Mutating a helical minibinder against a nucleotidyltransferase family protein

The starting design was a 77-residue minibinder that laid two helices against its target, a nucleotidyltransferase family protein from Nitrobacteraceae. All structures and outcomes described here were predicted by computation, and none was measured.

Target sequence: MDMREEWLRDLAGWTSNNGSIRELWLFGSRADDTARPDSDVDLGLGLTAPVGDHDWARGNYYALGDQWQRELEAIVGRHVSLEAITPDEPGRAVVRKWVLLWRRDDEVKTENR

Starting design: MSKAEEIRELIETFAPGLRWFRKQVDKALRELAEVDEGTEKGRAEREYLEWLIRREIRDFGEFREEFLRRLREVLSQ

Predicted complex (target, then binder):
């Protein structure tokens, strides 16, 4: 994985503060270890599950996608390619290598001892 | 807030989503144009990119349905 420690810390912070996102994944040249110094950062978002009929996180993704991209670009200092992914996409990894960068703790599951 | 104001706010909230959807599809189409179909790897990339476009269309459909759901709620008040 070709990522600076500073980026990983700041990306985790950004993601943790965004309730629409449960997971942050890296793909592309930086996940494949084929990046040049000026290569894009390719990020995949696992969105928070719908609440009943309301897919509010997906609503936010489309409505705020440009804003999220700009904020992430400010963190890593270069172009960010950003997309929402399906839960099974990283496991399907036939064409893309996926690296998990951050995952939200599931508070409901921690209620079991 | 009046119904007219609520409807305007919904439109303003959801309008950027069309631009974002177009950006996602345009990105996939540019990548698809660069695929080397002469290799097994390139053919696998084509299939994946076509699946991504279908996924994006489906996901935008869900976004549109959320807009319509909220609009119906406003109109039923």
């Amino acid at each position: 994985m070709d990522m600076r420690e500073e980026w990983l810390r700041d990306l985790a912070g950004w993601t943790s503060n965004n309730g629409s996102i449960r997971e942050l994944w890296l793909f592309g040249s930086r996940a494949d270890d084929t990046a040049r110094p000026d290569s894009d950062v390719d990020l995949g978002l696992g969105l928070t599950a719908p609440v009943g009929d309301h897919d509010w996180a997906r609503g936010n993704y489309y409505a705020l996608g440009d804003q999220w991209q700009r904020e992430l670009e400010a963190i890593v200092g270069r172009h960010v390619s950003l997309e929402a992914i399906t839960p099974d996409e990283p496991g399907r990894a036939v064409v893309r290598k996926w690296v998990l960068l951050w995952r939200r703790d599931d508070e409901v599951k921690t209620e079991n001892r | 807030m009046s119904k007219a104001e609520e409807i305007r706010e919904l439109i303003e909230t959801f309008a950027p989503g069309l631009r974002w959807f177009r950006k996602q599809v345009d990105k996939a189409l540019r990548e698809l144009a660069e695929v080397d179909e002469g290799t097994e790897k390139g053919r696998a990339e084509r299939e994946y990119l076509e699946w991504l476009i279908r996924r994006e269309i489906r996901d935008f459909g869900e976004f549109r349905e959320e807009f319509l759901r909220r609009l119906r709620e406003v109109l039923s008040q």

On the binder's first helix, Trp20 lay among the target's Tyr61, Tyr62, Gly65, Asp66, Gln69 and Leu82, while Lys23 and Lys27 formed salt bridges with target Asp66 and Glu83, respectively. On the second helix, Glu56, Asp59, Phe60 and Phe63 gathered around target Tyr62. Binder Tyr48, Trp51 and Arg55 met target Glu89, and binder Glu45 rested against target Val95. Each new design was made from the best one so far, called the incumbent, and its mutations were carried forward only if it ranked higher.

1. Mutating binder Glu45 to Leu sent predicted binding sharply down. The glutamate, on the second helix, had lain against target Val95, and leucine might seem a natural partner for valine. The variant could not be placed on the target with confidence, however, so there were no reliable new contacts to explain the loss. The starting design remained the incumbent.

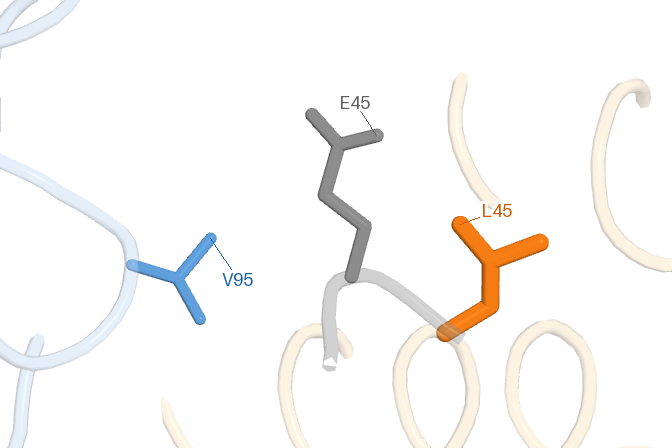
Glu45 to Leu beside target Val95, with the variant laid onto the earlier design's pose, the old side chain in gray, the new one in orange and the target in blue. In every panel, a dashed line is a polar contact in that particular model; a bond that most other predictions lack is treated as absent in the text.

2. The design combining Phe60 to His with Arg69 to Lys was predicted to bind less strongly than the incumbent. Histidine still lay against target Tyr62, but the backbone hydrogen bond from position 60 was gone. Farther along the second helix, arginine had hydrogen-bonded to the backbone of target Asp53 and leaned on target His54, whereas the shorter lysine found no lasting partner. Either the more polar ring or the lost hold on that loop could have been responsible, and neither mutation was kept.

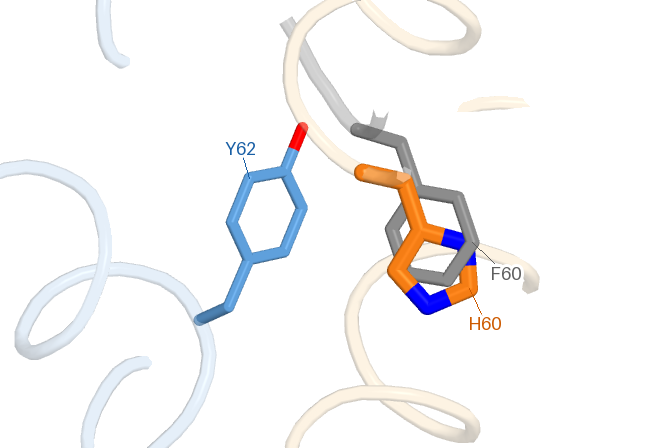
Phe60 to His, shown with target Tyr62.

3. By the model's reckoning, the design with Trp20 to Leu and Glu73 to Tyr was a far weaker binder than the incumbent. Leucine still reached target Tyr61 and Tyr62, but gave up the hydrogen bond to Tyr61 and the contacts with Gly65, Asp66, Gln69 and Leu82. Binder position 73, late in the second helix, merely went from grazing target His54 to having no consistent contact. Removal of the broad indole ring was therefore the likelier cause, although the mutations were not separated. Both were dropped.

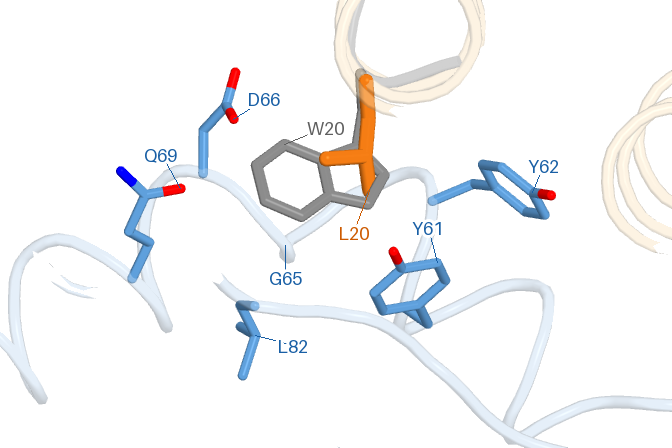
Trp20 to Leu among target Tyr61, Tyr62, Gly65, Asp66, Gln69 and Leu82.

4. Glu45 to Ala together with Phe60 to Leu was flagged by the prediction as probably looser than the incumbent. Both smaller side chains only brushed their former partners, target Val95 and Tyr62 respectively. Binder Arg55 also lost its salt bridge to target Glu89 and came near the similarly charged target Arg58. Thinner packing along the second helix plausibly contributed to the decline, and the incumbent stood.

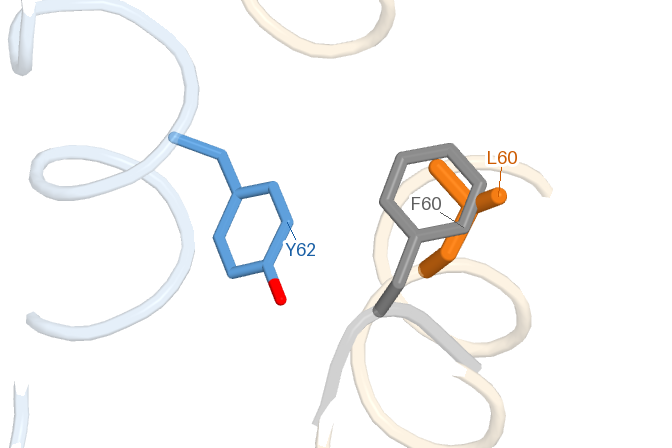
Phe60 to Leu, shown with target Tyr62.

5. The binder with Lys23 to Glu and Phe63 to Trp was a weaker predicted hit than the incumbent. Tryptophan preserved the contacts with target Gly59 and Tyr62, reached Ala63 and hydrogen-bonded to the Gly59 backbone. At binder position 23, however, a salt bridge with target Asp66 became a close approach of negative charges. That repulsion may have outweighed anything the larger ring offered, but the pair could only be judged together and was set aside.

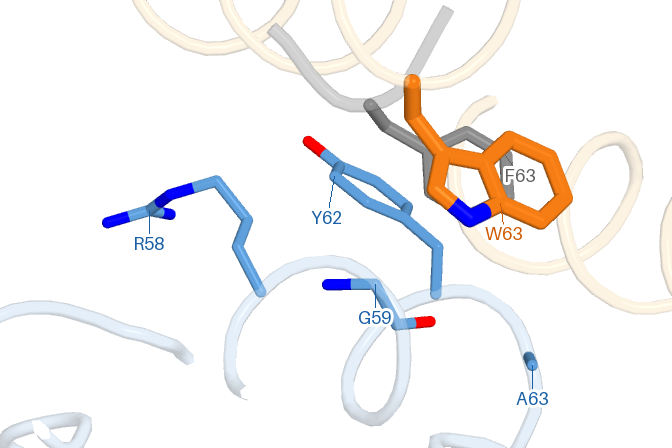
Phe63 to Trp beside target Arg58, Gly59, Tyr62 and Ala63.

6. In comparison to the incumbent, the binder carrying Trp20 to Phe and Glu45 to Leu showed a large loss of computed affinity. Its placement on the target was too uncertain for contacts to be read. Phenylalanine is smaller than tryptophan and lacks a ring nitrogen to bond with target Tyr61, but Glu45 to Leu had been very damaging alone, so the cost of the ring change remained unknown. Neither mutation was retained.

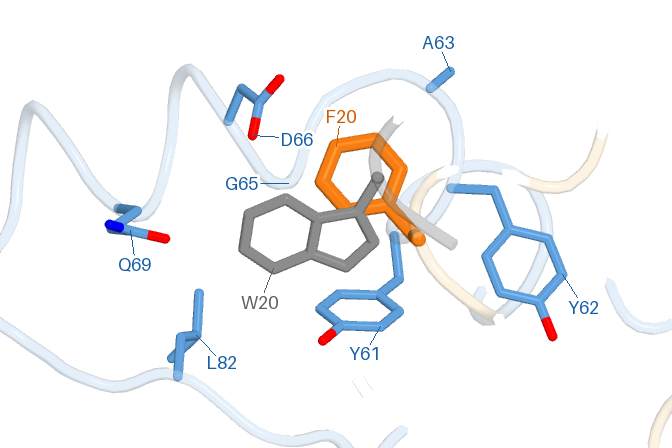
Trp20 to Phe, shown with target residues including Tyr61, Tyr62, Asp66 and Leu82.

7. When Asp59 was mutated to Glu, predicted binding stayed about where it was. The longer acid kept the salt bridge with target Arg58 and still lay against Arg58 and Tyr62, suggesting that this site tolerated extra length when the charge was conserved. Binder Glu56 lost its packing against target Tyr62, and binder Phe60 its backbone hydrogen bond to that residue, so neither contact appeared essential. The incumbent kept Asp59.

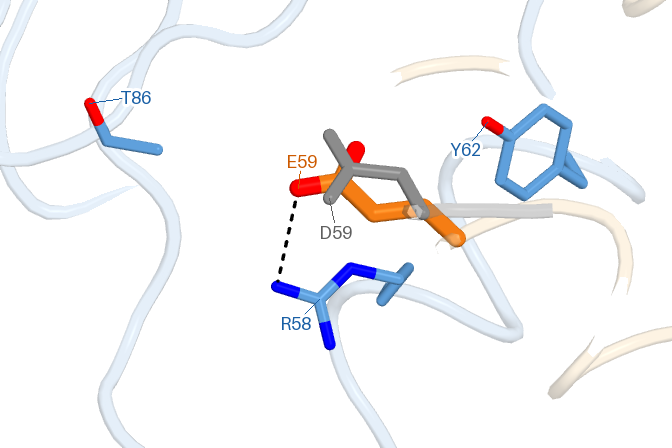
Asp59 to Glu beside target Arg58, Tyr62 and Thr86.

8. Assessed against the incumbent, the Arg55 to Phe design was expected to bind far less strongly. From the second helix, arginine had formed a salt bridge with target Glu89, donated a hydrogen bond to the backbone of Ala84 and touched Thr86. Phenylalanine lay against target Ile85 and Glu89 but could supply neither polar interaction, and binder Tyr48 lost its hydrogen bond to Glu89 as well. This acidic patch seemed to prefer a positive hydrogen-bond donor to a hydrophobic ring. Arg55 stayed.

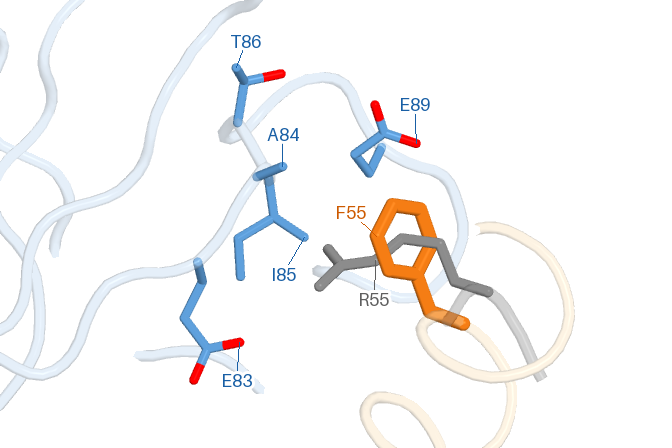
Arg55 to Phe among target Glu83, Ala84, Ile85, Thr86 and Glu89.

9. The model rated the design with Glu56 to Leu and Glu62 to Val a much weaker binder than the incumbent. Binder Glu56 had hydrogen-bonded to target Tyr62, which leucine only skimmed, while valine gave up a marginal contact with target Arg58. Hydrogen bonds from binder Tyr48, Arg55 and Phe60 also disappeared. Removing a polar partner of Tyr62 may have unsettled the second helix's fit, though a contribution from valine, a poor helix former, could not be excluded. Both mutations were discarded.

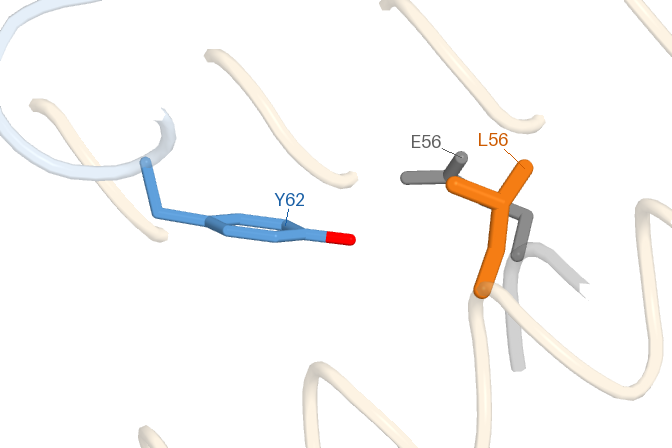
Glu56 to Leu, shown with target Tyr62.

10. Phe60 to Trp was predicted to be probably indistinguishable from the incumbent. The larger ring made only glancing contact with target Tyr62, and the backbone hydrogen bond was lost. Elsewhere, binder Lys23 and Gln24 gained hydrogen bonds to target Gln69 and Tyr61, respectively, and binder Phe63 reached target Ala63. These changes may have balanced one another, and Phe60 was kept.

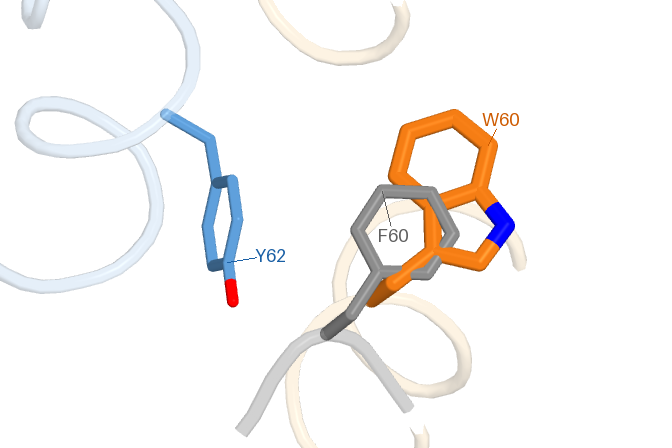
Phe60 to Trp, shown with target Tyr62.

11. With Pro16 to Lys, the binder was a stronger predicted hit than the incumbent. Proline had scarcely reached target Tyr62 and Ala63, whereas lysine settled against Ala63 without forming a salt bridge. The gain may have come from this packing, or from replacing a residue that disrupts helical hydrogen bonding one turn before binder Trp20. This design became the incumbent.

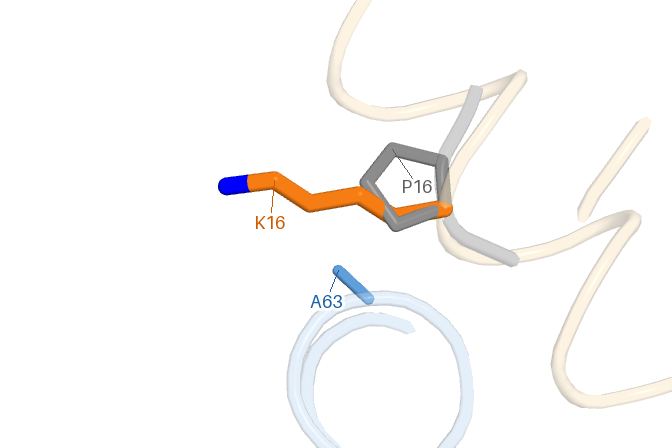
Pro16 to Lys beside target Ala63.

12. Compared with the new incumbent, the binder carrying Arg64 to Glu showed essentially no change in modelled affinity. Neither side chain at this second-helix position engaged the target consistently, which probably explains why reversing the charge was tolerated. Polar contacts shifted elsewhere, with binder Glu62 gaining a salt bridge to target Arg58 and binder Arg19 losing one to target Asp66. The mutation was not adopted.

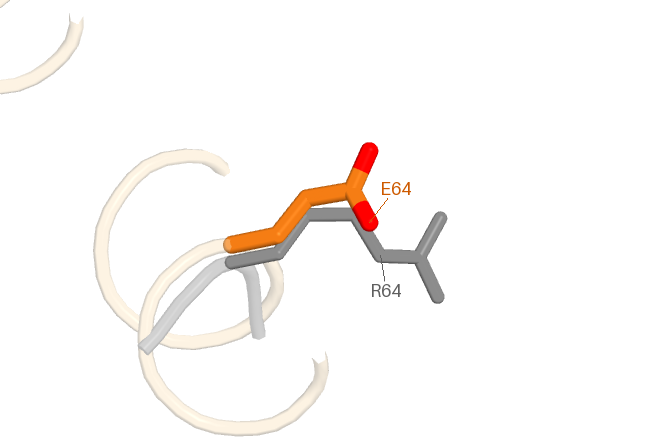
Arg64 to Glu, with no target residue near enough to be drawn.

13. Making both Leu52 to Lys and Glu66 to Arg raised predicted binding above that of the incumbent. Leucine, on the second helix, had sat at the fringe of target Glu83, Glu89 and Arg96. Lysine formed salt bridges with both glutamates and hydrogen-bonded to the backbone of target Ala84. Binder position 66, in contrast, exchanged a hydrogen bond to target His54 for faint contact with the loop from Asp53 to Asp55. The contacts pointed to Lys52 as the likelier source of the gain, although it was not tested alone. Both mutations joined Lys16 in the new incumbent.

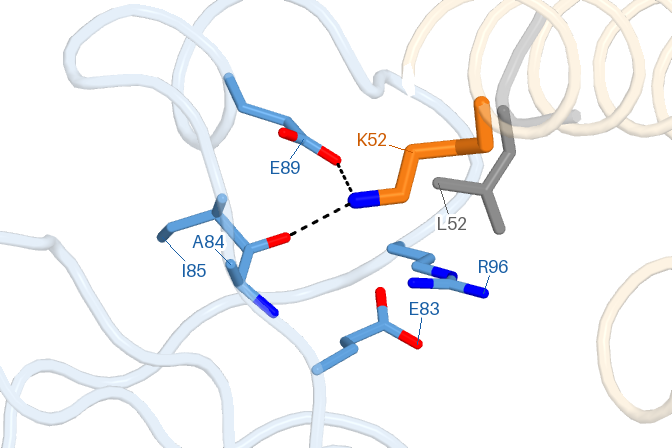
Leu52 to Lys among target Glu83, Ala84, Ile85, Glu89 and Arg96.

14. The Lys41 to Phe design was computed to bind about as strongly as the incumbent. Early in the second helix, lysine already lay against target Val95, and phenylalanine did the same. The ring apparently offered little beyond the hydrocarbon portion of lysine, and a new hydrogen bond from binder Arg66 to target His54 brought no evident advantage. Lys41 remained.

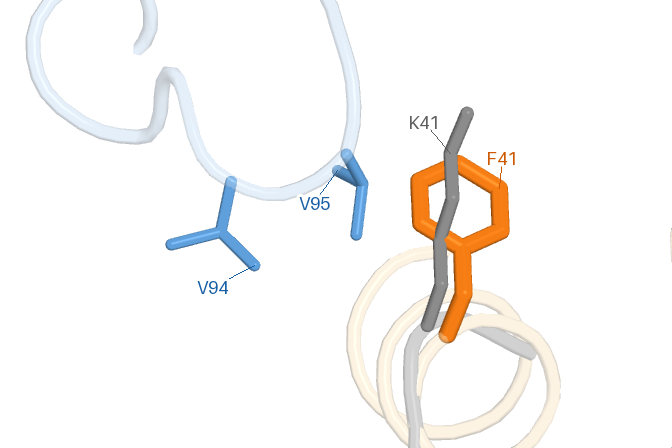
Lys41 to Phe beside target Val94 and Val95.

15. By the model's estimate, Trp20 to Asn made a far weaker binder than the incumbent. Asparagine touched target Tyr62 and hydrogen-bonded to its backbone, but abandoned Tyr61, Gly65, Asp66, Gln69 and Leu82. As a single mutation, this isolated the importance of binder Trp20, and it suggested that a small polar group could not replace the wide surface of the indole. The incumbent was unchanged.

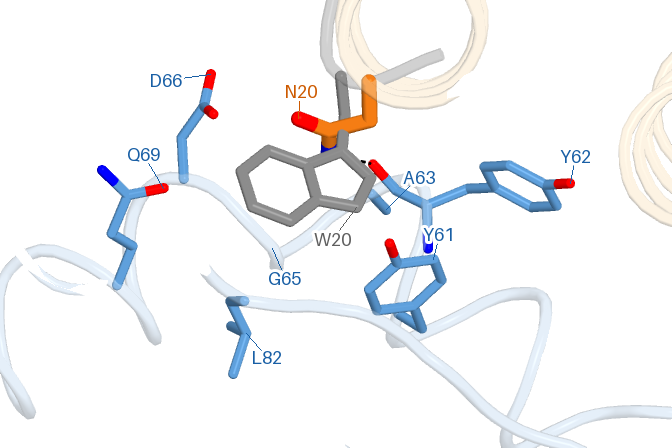
Trp20 to Asn, shown with target residues including Tyr61, Tyr62, Gln69 and Leu82.

16. Gly17 to Arg combined with Tyr48 to Arg was flagged by the model as probably much looser than the incumbent. On the first helix, Arg17 lay against target Tyr62, which glycine had hardly reached, but binder Phe21 and Glu56 lost their contacts with that tyrosine. On the second, Tyr48 had hydrogen-bonded to target Glu89 and Arg96 and rested on Ala93. Its replacement formed a salt bridge with Glu89 but put a positive charge beside Arg96. Crowding at the first site, repulsion at the second, or both could account for the loss. Neither mutation was kept.

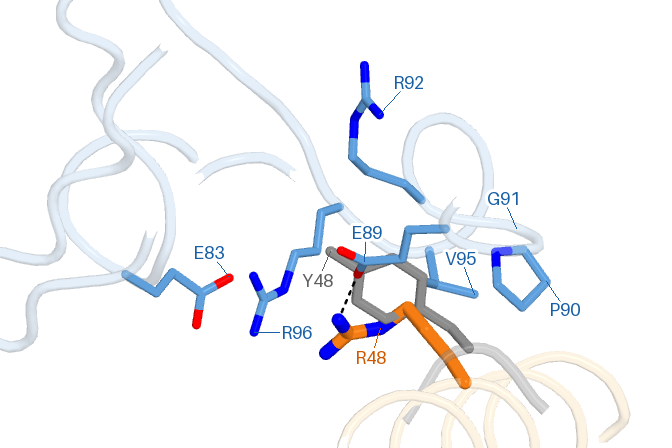
Tyr48 to Arg, shown with target residues including Glu89, Pro90 and Arg96.

The best design overall was design 13, which carried Pro16 to Lys, Leu52 to Lys and Glu66 to Arg. It ranked far above the starting design in predicted binding, and its interface was modelled with confidence.

Final design: MSKAEEIRELIETFAKGLRWFRKQVDKALRELAEVDEGTEKGRAEREYLEWKIRREIRDFGEFRERFLRRLREVLSQ

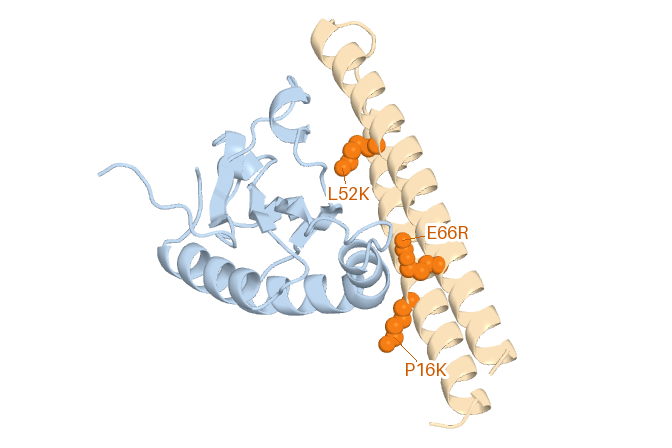
The whole final complex, with the target in pale blue, the binder in pale orange and the side chains that differ from the start as orange spheres.

Against this target, the predictions favored tryptophan at binder position 20, where it spanned the surface from target Tyr61 to Leu82. Every design that replaced it fared far worse. On the same helix, they preferred lysine to proline at position 16, and the best design kept Lys23 and Lys27 opposite target Asp66 and Glu83. Around target Tyr62, they favored a binder with a hydrogen-bonding glutamate at 56 and aromatic rings at 60 and 63. Phenylalanine or tryptophan served at 60, and either acid at 59 suited target Arg58.

The target's acidic patch at Glu83 and Glu89 appeared to want positive hydrogen-bond donors. Binder Arg55 supplied one at the start. In the final design, Lys52 held both acids and the target's Ala84 backbone, with Arg55 resting on target Thr86 and binder Tyr48 linking target Glu89 and Arg96.

The predictions argued against phenylalanine at binder position 55 and leucine at 45. Less certainly, because the evidence came from paired mutations, they also disfavored an acid at 23, arginine at 17 or 48, leucine at 56, and histidine or leucine at 60. Overall, they favored preserving the aromatic contacts and matching the target's charges over adding hydrophobic side chains.